# A nanobody against a BFN domain protein, swap by swap

Our target is a BFN domain-containing protein from the archaeal group Nitrososphaerota. Here is its sequence, which may be just one domain: MLGREDEYVSARISYVGFVDQVGLEGVVILKAEDGREFPMRAFSGEVARHISRFQEGDKGAIPTIYNLVEEIAAMADLMLTEVRVYQSGTVLRANLYFQGRKGEIVLRNYRASDSIALASYYDTPIKVRKSLFEEALEH

The site spans several strands, nearby loops and a short stretch of helix, mixing hydrophobic and charged side chains. We approach it with this nanobody: QLQLVESGGGLVQAGGSLRLSCTASGSADDYGWFRQGPGKEREFVAVIFVGPGITYYVDSVKGRFTISRDNAKNTLYLQMNSLKSEDTAVYYCAARNGSGALFEYWGKGTRVTVSS

In silico complex, binder last:
Amino acid sequence: MLGREDEYVSARISYVGFVDQVGLEGVVILKAEDGREFPMRAFSGEVARHISRFQEGDKGAIPTIYNLVEEIAAMADLMLTEVRVYQSGTVLRANLYFQGRKGEIVLRNYRASDSIALASYYDTPIKVRKSLFEEALEH
Amino acid sequence: QLQLVESGGGLVQAGGSLRLSCTASGSADDYGWFRQGPGKEREFVAVIFVGPGITYYVDSVKGRFTISRDNAKNTLYLQMNSLKSEDTAVYYCAARNGSGALFEYWGKGTRVTVSS
């Protein structure tokens, strides 16, 4: 009888890598706070490389679009505080939660891969709909 | 319409071994094993990315379980060694194509019971 209030769980990136020899396509393993894991496909090799760099602390050697987003957001007094990943049909989407001086702003329906990379850049929480680790695709 | 049929489940004593099989009606890019223990939610166990042959395992089974695939037979295997009571679960075979983020195809499961 677990209810709707348990829809999202915190997760972290436990693995990032490639599924081809030249690095054209990436994979990310998400690990929930209770230890369950999910191998998430649908990362470009470029996005996977960015996540790898960010996890090693390399965020500023050569500025990328992630640096631009942070810079523009900061100029507007906005800080990314949470990314929530959910299923939409057969694909994964994400909503981005920014905190500003006048309250929270939610930007909706972005690609999950880009959003996870941005969360990694900011070192901010990733929340994932619980069903992703369970029987989400039985229908 | 990829169909997956698991077999090989059964009763085994702790410390024992068991090999699960999953026959697929066609090919896919990624194959995995998931399991659901009594009173627990379904969890990921192991995946094989067929192209590069790369495998990944949850920590609780590393060194004990091996995922492999016979491409000629379209058959996925899970070799389970050094079984523990906490490995008791219904084991599901799953598959997906590389464009999908989620596993789309699932078998009905095969039951593994590990007795002490």
């Amino acid at each position: 009888m677990l209810g709707r209030e348990d829809e999202y769980v915190s997760a972290r990136i436990s693995y990032v890598g490639f599924v081809d020899q030249v690095g054209l396509e990436g994979v990310v393993i998400l690990k929930a706070e209770d230890g369950r894991e999910f191998p998430m496909r649908a990362f470009s090799g470029e996005v996977a490389r960015h996540i790898s760099r960010f996890q090693e602390g390399d965020k500023g050697a050569i500025p990328t679009i992630y640096n631009l987003v942070e810079e523009i957001a900061a100029m507007a007094d906005l800080m990314l505080t949470e990314v929530r990943v959910y299923q939409s049909g057969t694909v994964l989407r994400a909503n981005l939660y920014f905190q500003g001086r006048k309250g929270e702003i939610v930007l909706r329906n972005y690609r999950a891969s880009d959003s996870i990379a941005l969360a990694s850049y900011y070192d901010t929480p990733i929340k994932v709909r619980k069903s992703l680790f369970e029987e989400a695709l039985e229908h | 319409q990829l169909q997956l049929v698991e077999s090989g489940g059964g009763l085994v004593q702790a410390g024992g071994s068991l090999r699960l099989s999953c026959t697929a009606s066609g090919s896919a890019d990624d194959y995995g094993w998931f399991r659901q223990g009594p009173g627990k939610e379904r969890e990921f166990v192991a995946v094989i990315f067929v192209g590069p042959g790369i495998t990944y395992y949850v920590d609780s089974v590393k060194g004990r379980f091996t995922i492999s695939r016979d491409n000629a037979k379209n058959t996925l295997y899970l070799q389970m060694n050094s079984l523990k009571s906490e490995d008791t679960a219904v084991y599901y075979c799953a598959a997906r194509n590389g464009s999908g983020a989620l596993f789309e195809y699932w078998g009905k499961g095969t039951r593994v019971t590990v007795s002490s």

All the structures and binding effects we discuss are model predictions, not experimental findings. Numbering runs sequentially along each chain, without an antibody scheme. Each variant is built from, and compared with, the best design so far, which we call the parent sequence.

## Around the three binding loops

Consider P52V, in the binder's CDR2 loop, where proline rests against target Val19. The swap is predicted to improve binding, and it joins the parent sequence. Valine keeps Val19 and adds target Asp20, while binder Asp30 settles against target Arg41. The branched side chain probably fits this target loop more fully.

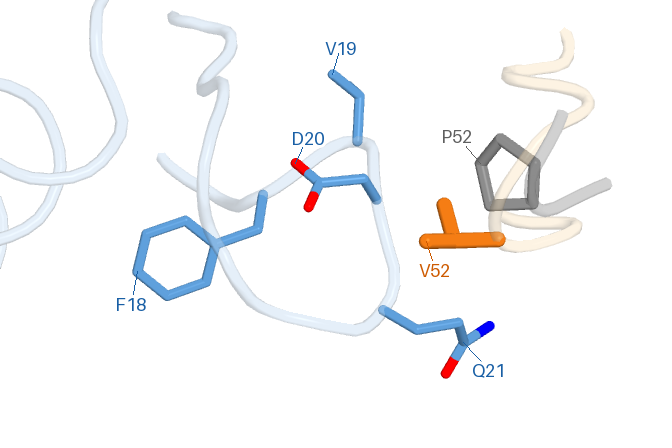
P52V beside target Val19 and Asp20, with the old side chain gray, the new one orange and target residues blue. Throughout, dashed lines are the polar contacts of just the one model drawn; the text follows the consensus of the predictions, so the two can differ.

Next come D30W in CDR1 and F103L in CDR3. The aspartate forms a salt bridge with target Arg41, and the phenylalanine lies on target Pro39. Versus the parent sequence, this variant is predicted to be a far weaker binder. No reliable bound arrangement emerges. Losing the charge pair or the ring could be responsible.

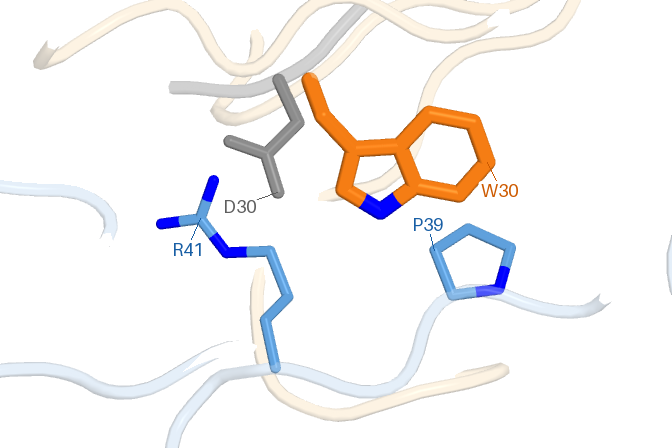
D30W with target Pro39 and Arg41.

In CDR3, G98E replaces a glycine that grazes target Arg41, and A101G an alanine that touches target Leu92. Swapping in both is expected to leave a much weaker binder. Its position on the target becomes uncertain. One possibility is that moving the flexible glycines around disturbs the loop's shape.

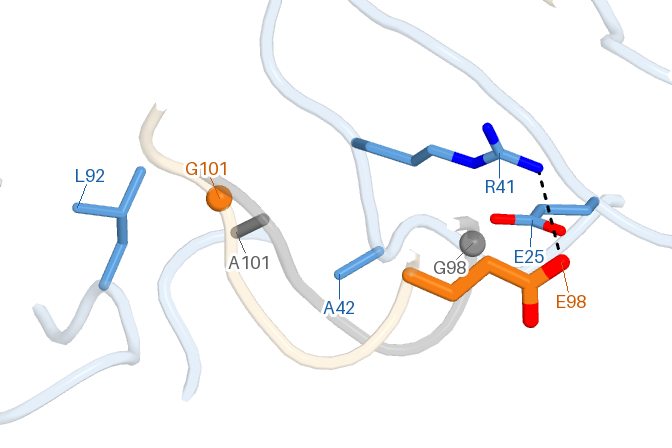
G98E and A101G with target Arg41 and Leu92.

Here we examine L102I, also in CDR3, where leucine sits against target Phe38 and Gln87. Computed binding is greatly diminished. Isoleucine keeps Gln87 but trades Phe38 for target Thr90, and binder Arg42 meets target Ala136. Branching nearer the backbone may suit this version of the loop poorly, though the contacts alone don't explain so large a drop.

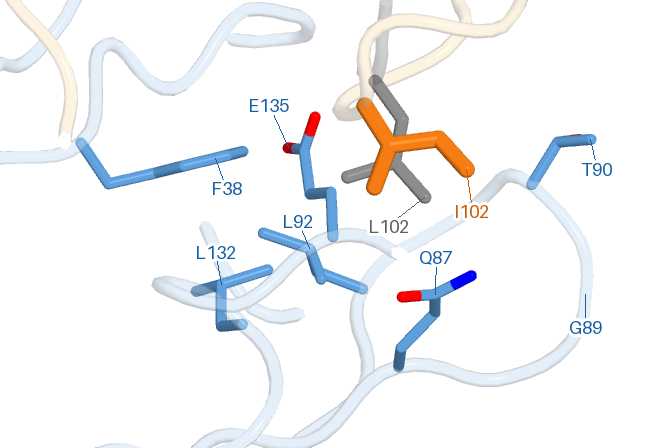
L102I among target Phe38, Gln87, Thr90 and Leu92.

At the base of CDR3, binder Arg96 hydrogen-bonds to the backbone of target Pro39 and lies against target Arg41, another positive charge. Assuming the binder acquires R96P, the modelled complex is about as stable as before, so the parent sequence stands. Proline still touches Arg41, which gains a backbone-to-backbone hydrogen bond with binder Ala101. That bond and the relief from repulsion may offset the loss of the Pro39 bond and of packing by binder Glu43 and Val47.

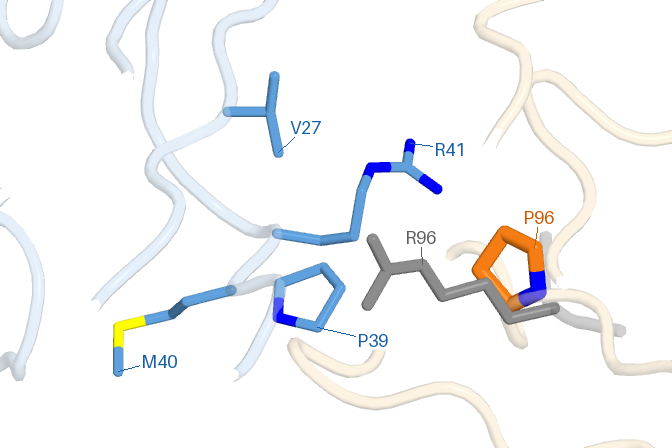
R96P beside target Pro39 and Arg41.

## The target's strands and their bordering loops

Now consider Y56D, just past CDR2. This tyrosine hydrogen-bonds to target Ser14 and Glu37 and lies across Tyr15, Ile29 and Glu37. Predicted binding worsens sharply, and the binder cannot be placed with confidence. Aspartate likely leaves a hydrophobic surface uncovered while bringing negative charge toward Glu37.

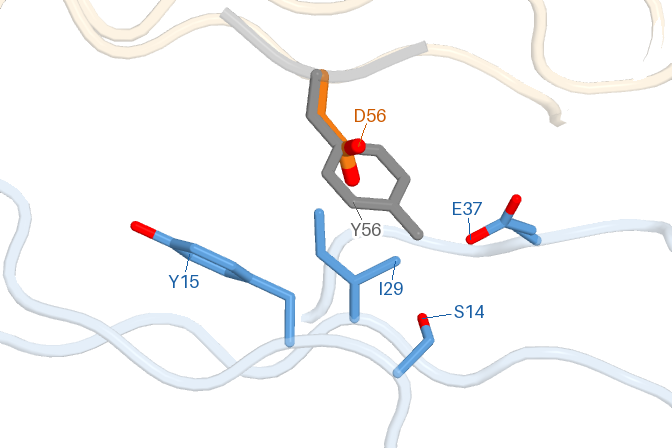
Y56D laid onto the earlier design's pose, with target Ser14, Tyr15, Ile29 and Glu37.

We turn to V52I with L102F. The valine touches target Val19 and Asp20, and the leucine target Phe38 and Gln87. Against the parent sequence, this variant is predicted to bind about equally well, and neither swap is kept. Ile52 adds target Gln21, while Phe102 leaves Phe38 and adds target Thr90, Leu92 and Leu132. Binder Trp106 reaches target His139, and binder Val47 leaves target Pro39. Touching more residues apparently need not mean a better fit, although the swaps could also be cancelling out.

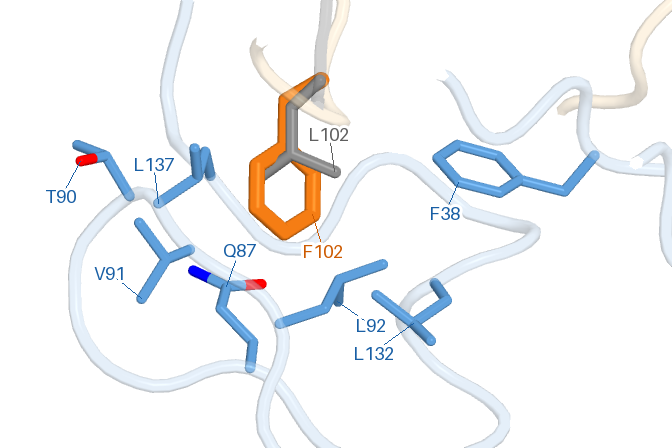
L102F among target Gln87, Thr90, Leu92 and Leu132.

Take R96F with G100S, both in CDR3. The arginine, as we know, bonds to target Pro39 and crowds the like-charged Arg41, which the glycine only brushes. Swapping in this pair is expected to give a stronger binder, and both enter the parent sequence. Phe96 lies against Arg41, Ser100 hydrogen-bonds to the backbone of target Thr90, and binder Ala101 gains its backbone bond to Arg41. Pro39 loses its hydrogen bond and its contact with binder Val47. Since proline also removes the charge without a net gain, the benefit may come from the ring, the serine or both.

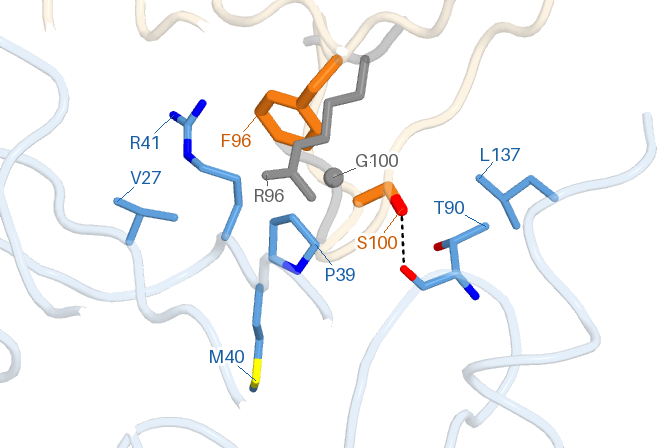
R96F and G100S with target Pro39, Arg41 and Thr90.

Here we look at F103I, which replaces the ring resting on target Pro39. Modelled binding is heavily reduced. Isoleucine finds no lasting contact, and the bond between binder Ala101 and target Arg41 disappears, though binder Leu102 picks up target Thr90. The ring probably helps seat this whole stretch of CDR3.

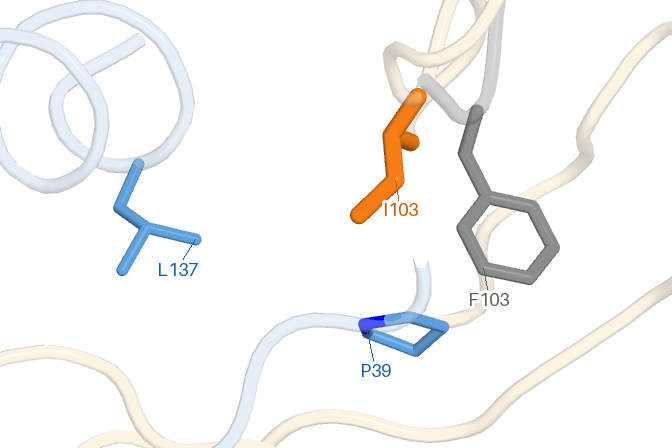
F103I with target Pro39 and Leu137.

Back in CDR2, Val52 now touches target Val19, Asp20 and Gln21. If the binder acquires V52G, the complex is predicted to be far less stable. Glycine makes only a backbone hydrogen bond with Val19. Binder Tyr56 also loses its bond to target Ser14, and binder Glu41 its packing against target Glu134. Lost side-chain contact and a floppier loop are plausible causes.

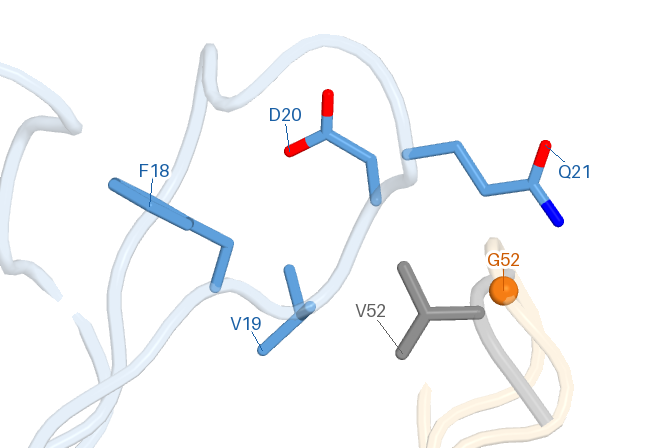
V52G beside target Val19, Asp20 and Gln21.

## Where CDR3 and CDR2 meet the target

Consider L102I together with E104D. In the current parent sequence, the leucine touches target Phe38 and Leu92, while the glutamate, late in CDR3, has no consistent partner. The pair leaves predicted binding about the same and is not carried forward. Isoleucine keeps both contacts, and aspartate remains unengaged. Binder Ala101 gains target Val91 as Ser100 loses its bond to target Thr90. Either the altered CDR3 accommodates isoleucine better, or E104D compensates for it.

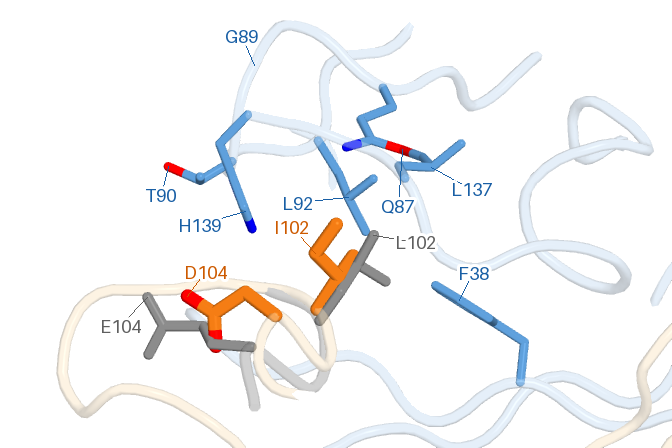
L102I and E104D with target Phe38, Leu92 and His139.

V52L lengthens the side chain that meets target Val19, Asp20 and Gln21. Versus the parent sequence, this variant is expected to be the weaker binder. Leucine touches the same residues, so the contacts don't explain the loss. Shape may matter, since leucine branches farther from the backbone.

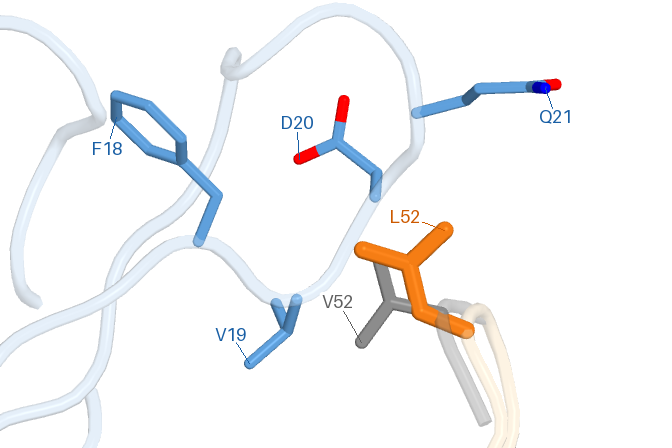
V52L beside target Val19, Asp20 and Gln21.

Now G98P accompanies L102I. The glycine has no stable contact, and the leucine sits on target Phe38 and Leu92. Swapping in both leaves a weaker binder in the prediction. Proline stays unengaged, while isoleucine adds target Gln87 and Thr90. Binder Asp29 gains a salt bridge to target Arg41, and Phe96 reaches target Pro39. These gains don't account for the decline, which might reflect strain in a stiffer loop.

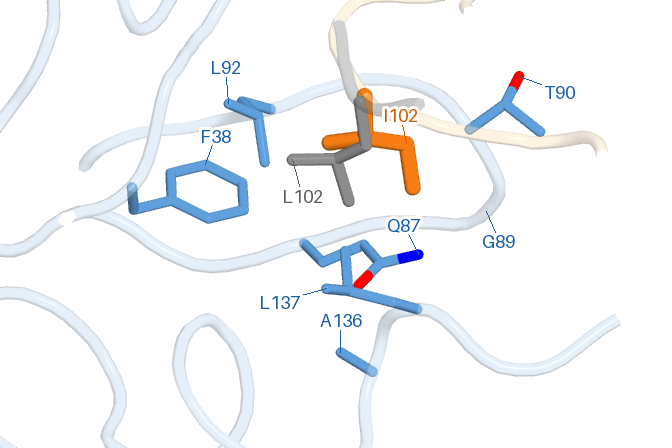
L102I among target Phe38, Gln87, Thr90 and Leu92.

Here the swap is V52T, again at the valine facing target Val19, Asp20 and Gln21. Computed binding is diminished. Threonine keeps the first two but loses Gln21, while binder Trp106 meets target His139. Because threonine is shaped much like valine, its polar hydroxyl is the likely liability.

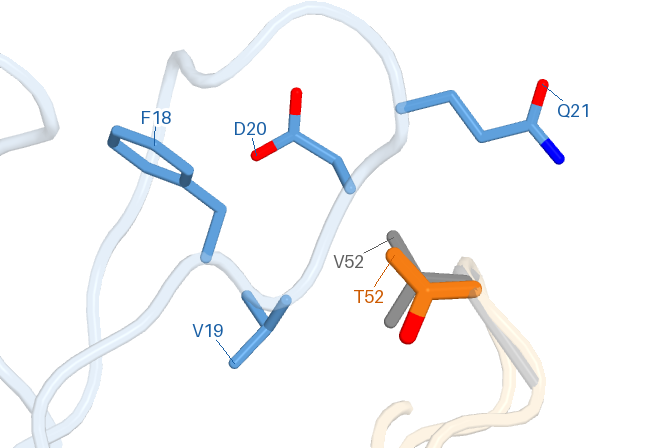
V52T beside target Val19, Asp20 and Gln21.

## The binder's aromatic face and the interface rim

We return to binder Tyr56, which spans target Ser14, Tyr15, Ile29 and Glu37. Assuming the binder takes on Y56H, the complex is expected to be less stable. Histidine retains Ile29 and the Glu37 hydrogen bond but gives up Ser14 and Tyr15, and binder Val58 comes away from Glu37. The smaller ring seems to do only part of tyrosine's job.

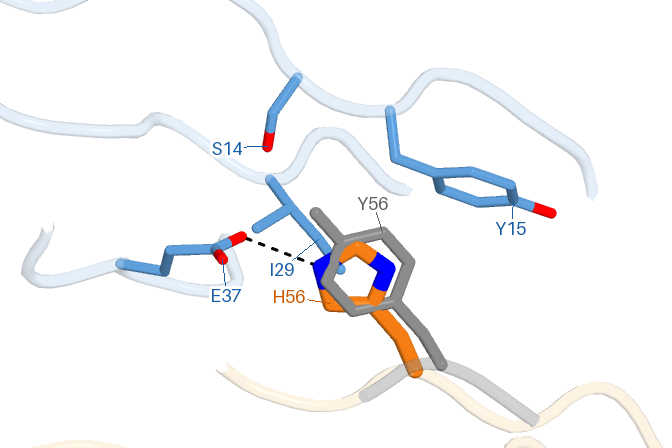
Y56H with target Ser14, Tyr15, Ile29 and Glu37.

Consider F49Y with Y56D, changing that same tyrosine and the CDR2 phenylalanine that covers target Val19 and Val27. Predicted binding is far worse, with no dependable placement on the target. Y56D alone has a similar effect on an earlier parent, so it may suffice here, and we learn little about F49Y.

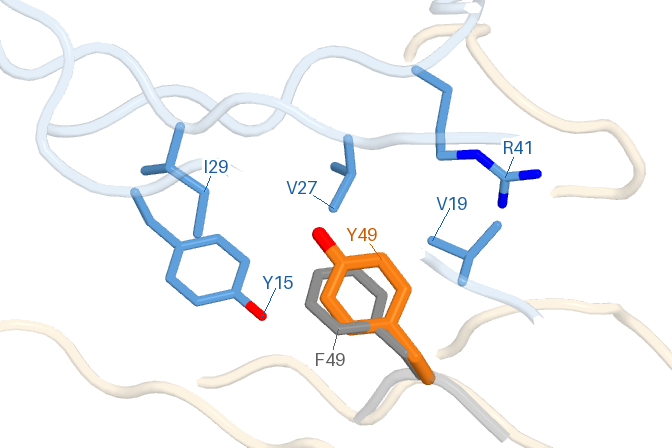
F49Y laid onto the earlier design's pose, with target Val19, Val27 and Ile29.

E104F puts a ring where CDR3's glutamate makes no persistent contact. Compared with the parent sequence, this variant is modelled as the weaker binder. Phenylalanine only skims target His139, and binder Ser100 loses its bond to target Thr90. A large hydrophobic group probably finds too little to bury itself against here.

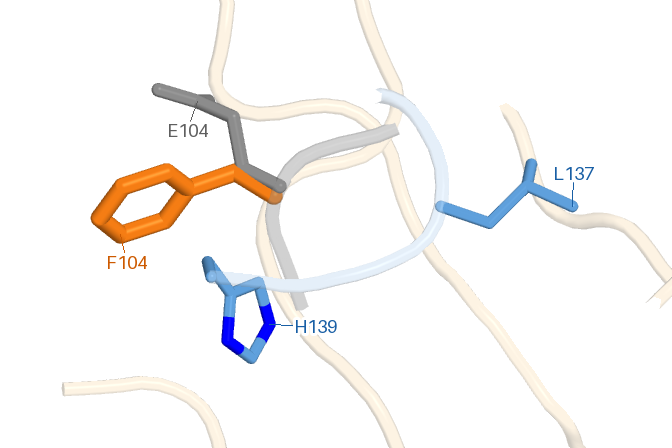
E104F with target Leu137 and His139.

## The interface as a whole

The best design carries P52V, R96F and G100S. It is predicted to bind far better than the starting nanobody, with moderate confidence in the modelled interface. Here is its sequence: QLQLVESGGGLVQAGGSLRLSCTASGSADDYGWFRQGPGKEREFVAVIFVGVGITYYVDSVKGRFTISRDNAKNTLYLQMNSLKSEDTAVYYCAAFNGSSALFEYWGKGTRVTVSS

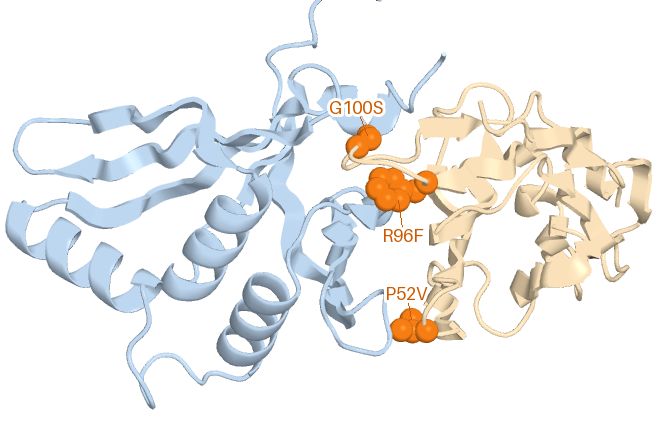
The final complex, with the target pale blue, the binder pale orange and the side chains changed by P52V, R96F and G100S as orange spheres.

So what does this target want? The predictions favor aromatic side chains over its strands: binder Tyr56, combining packing with hydrogen bonds to target Ser14 and Glu37, and binder Phe103 on target Pro39. At binder position 52, they favor a hydrophobic side chain branched near the backbone, such as valine, against the target's Val19 to Gln21 loop.

Around target Arg41, the favored design offers a negative charge from Asp30, an uncharged ring from Phe96 and a backbone bond from Ala101. Phe96 is supported only as a pair with Ser100, which bonds to target Thr90. Leucine remains the safest choice at binder position 102, facing target Phe38 and Leu92, since tolerance for alternatives appears to depend on context.

The predictions argue against shrinking the binder's Tyr56, removing the ring at 103, putting glycine, leucine or threonine at 52, or adding phenylalanine at 104. They also suggest caution with Asp30, Gly98 and Ala101, although that evidence comes only from paired swaps.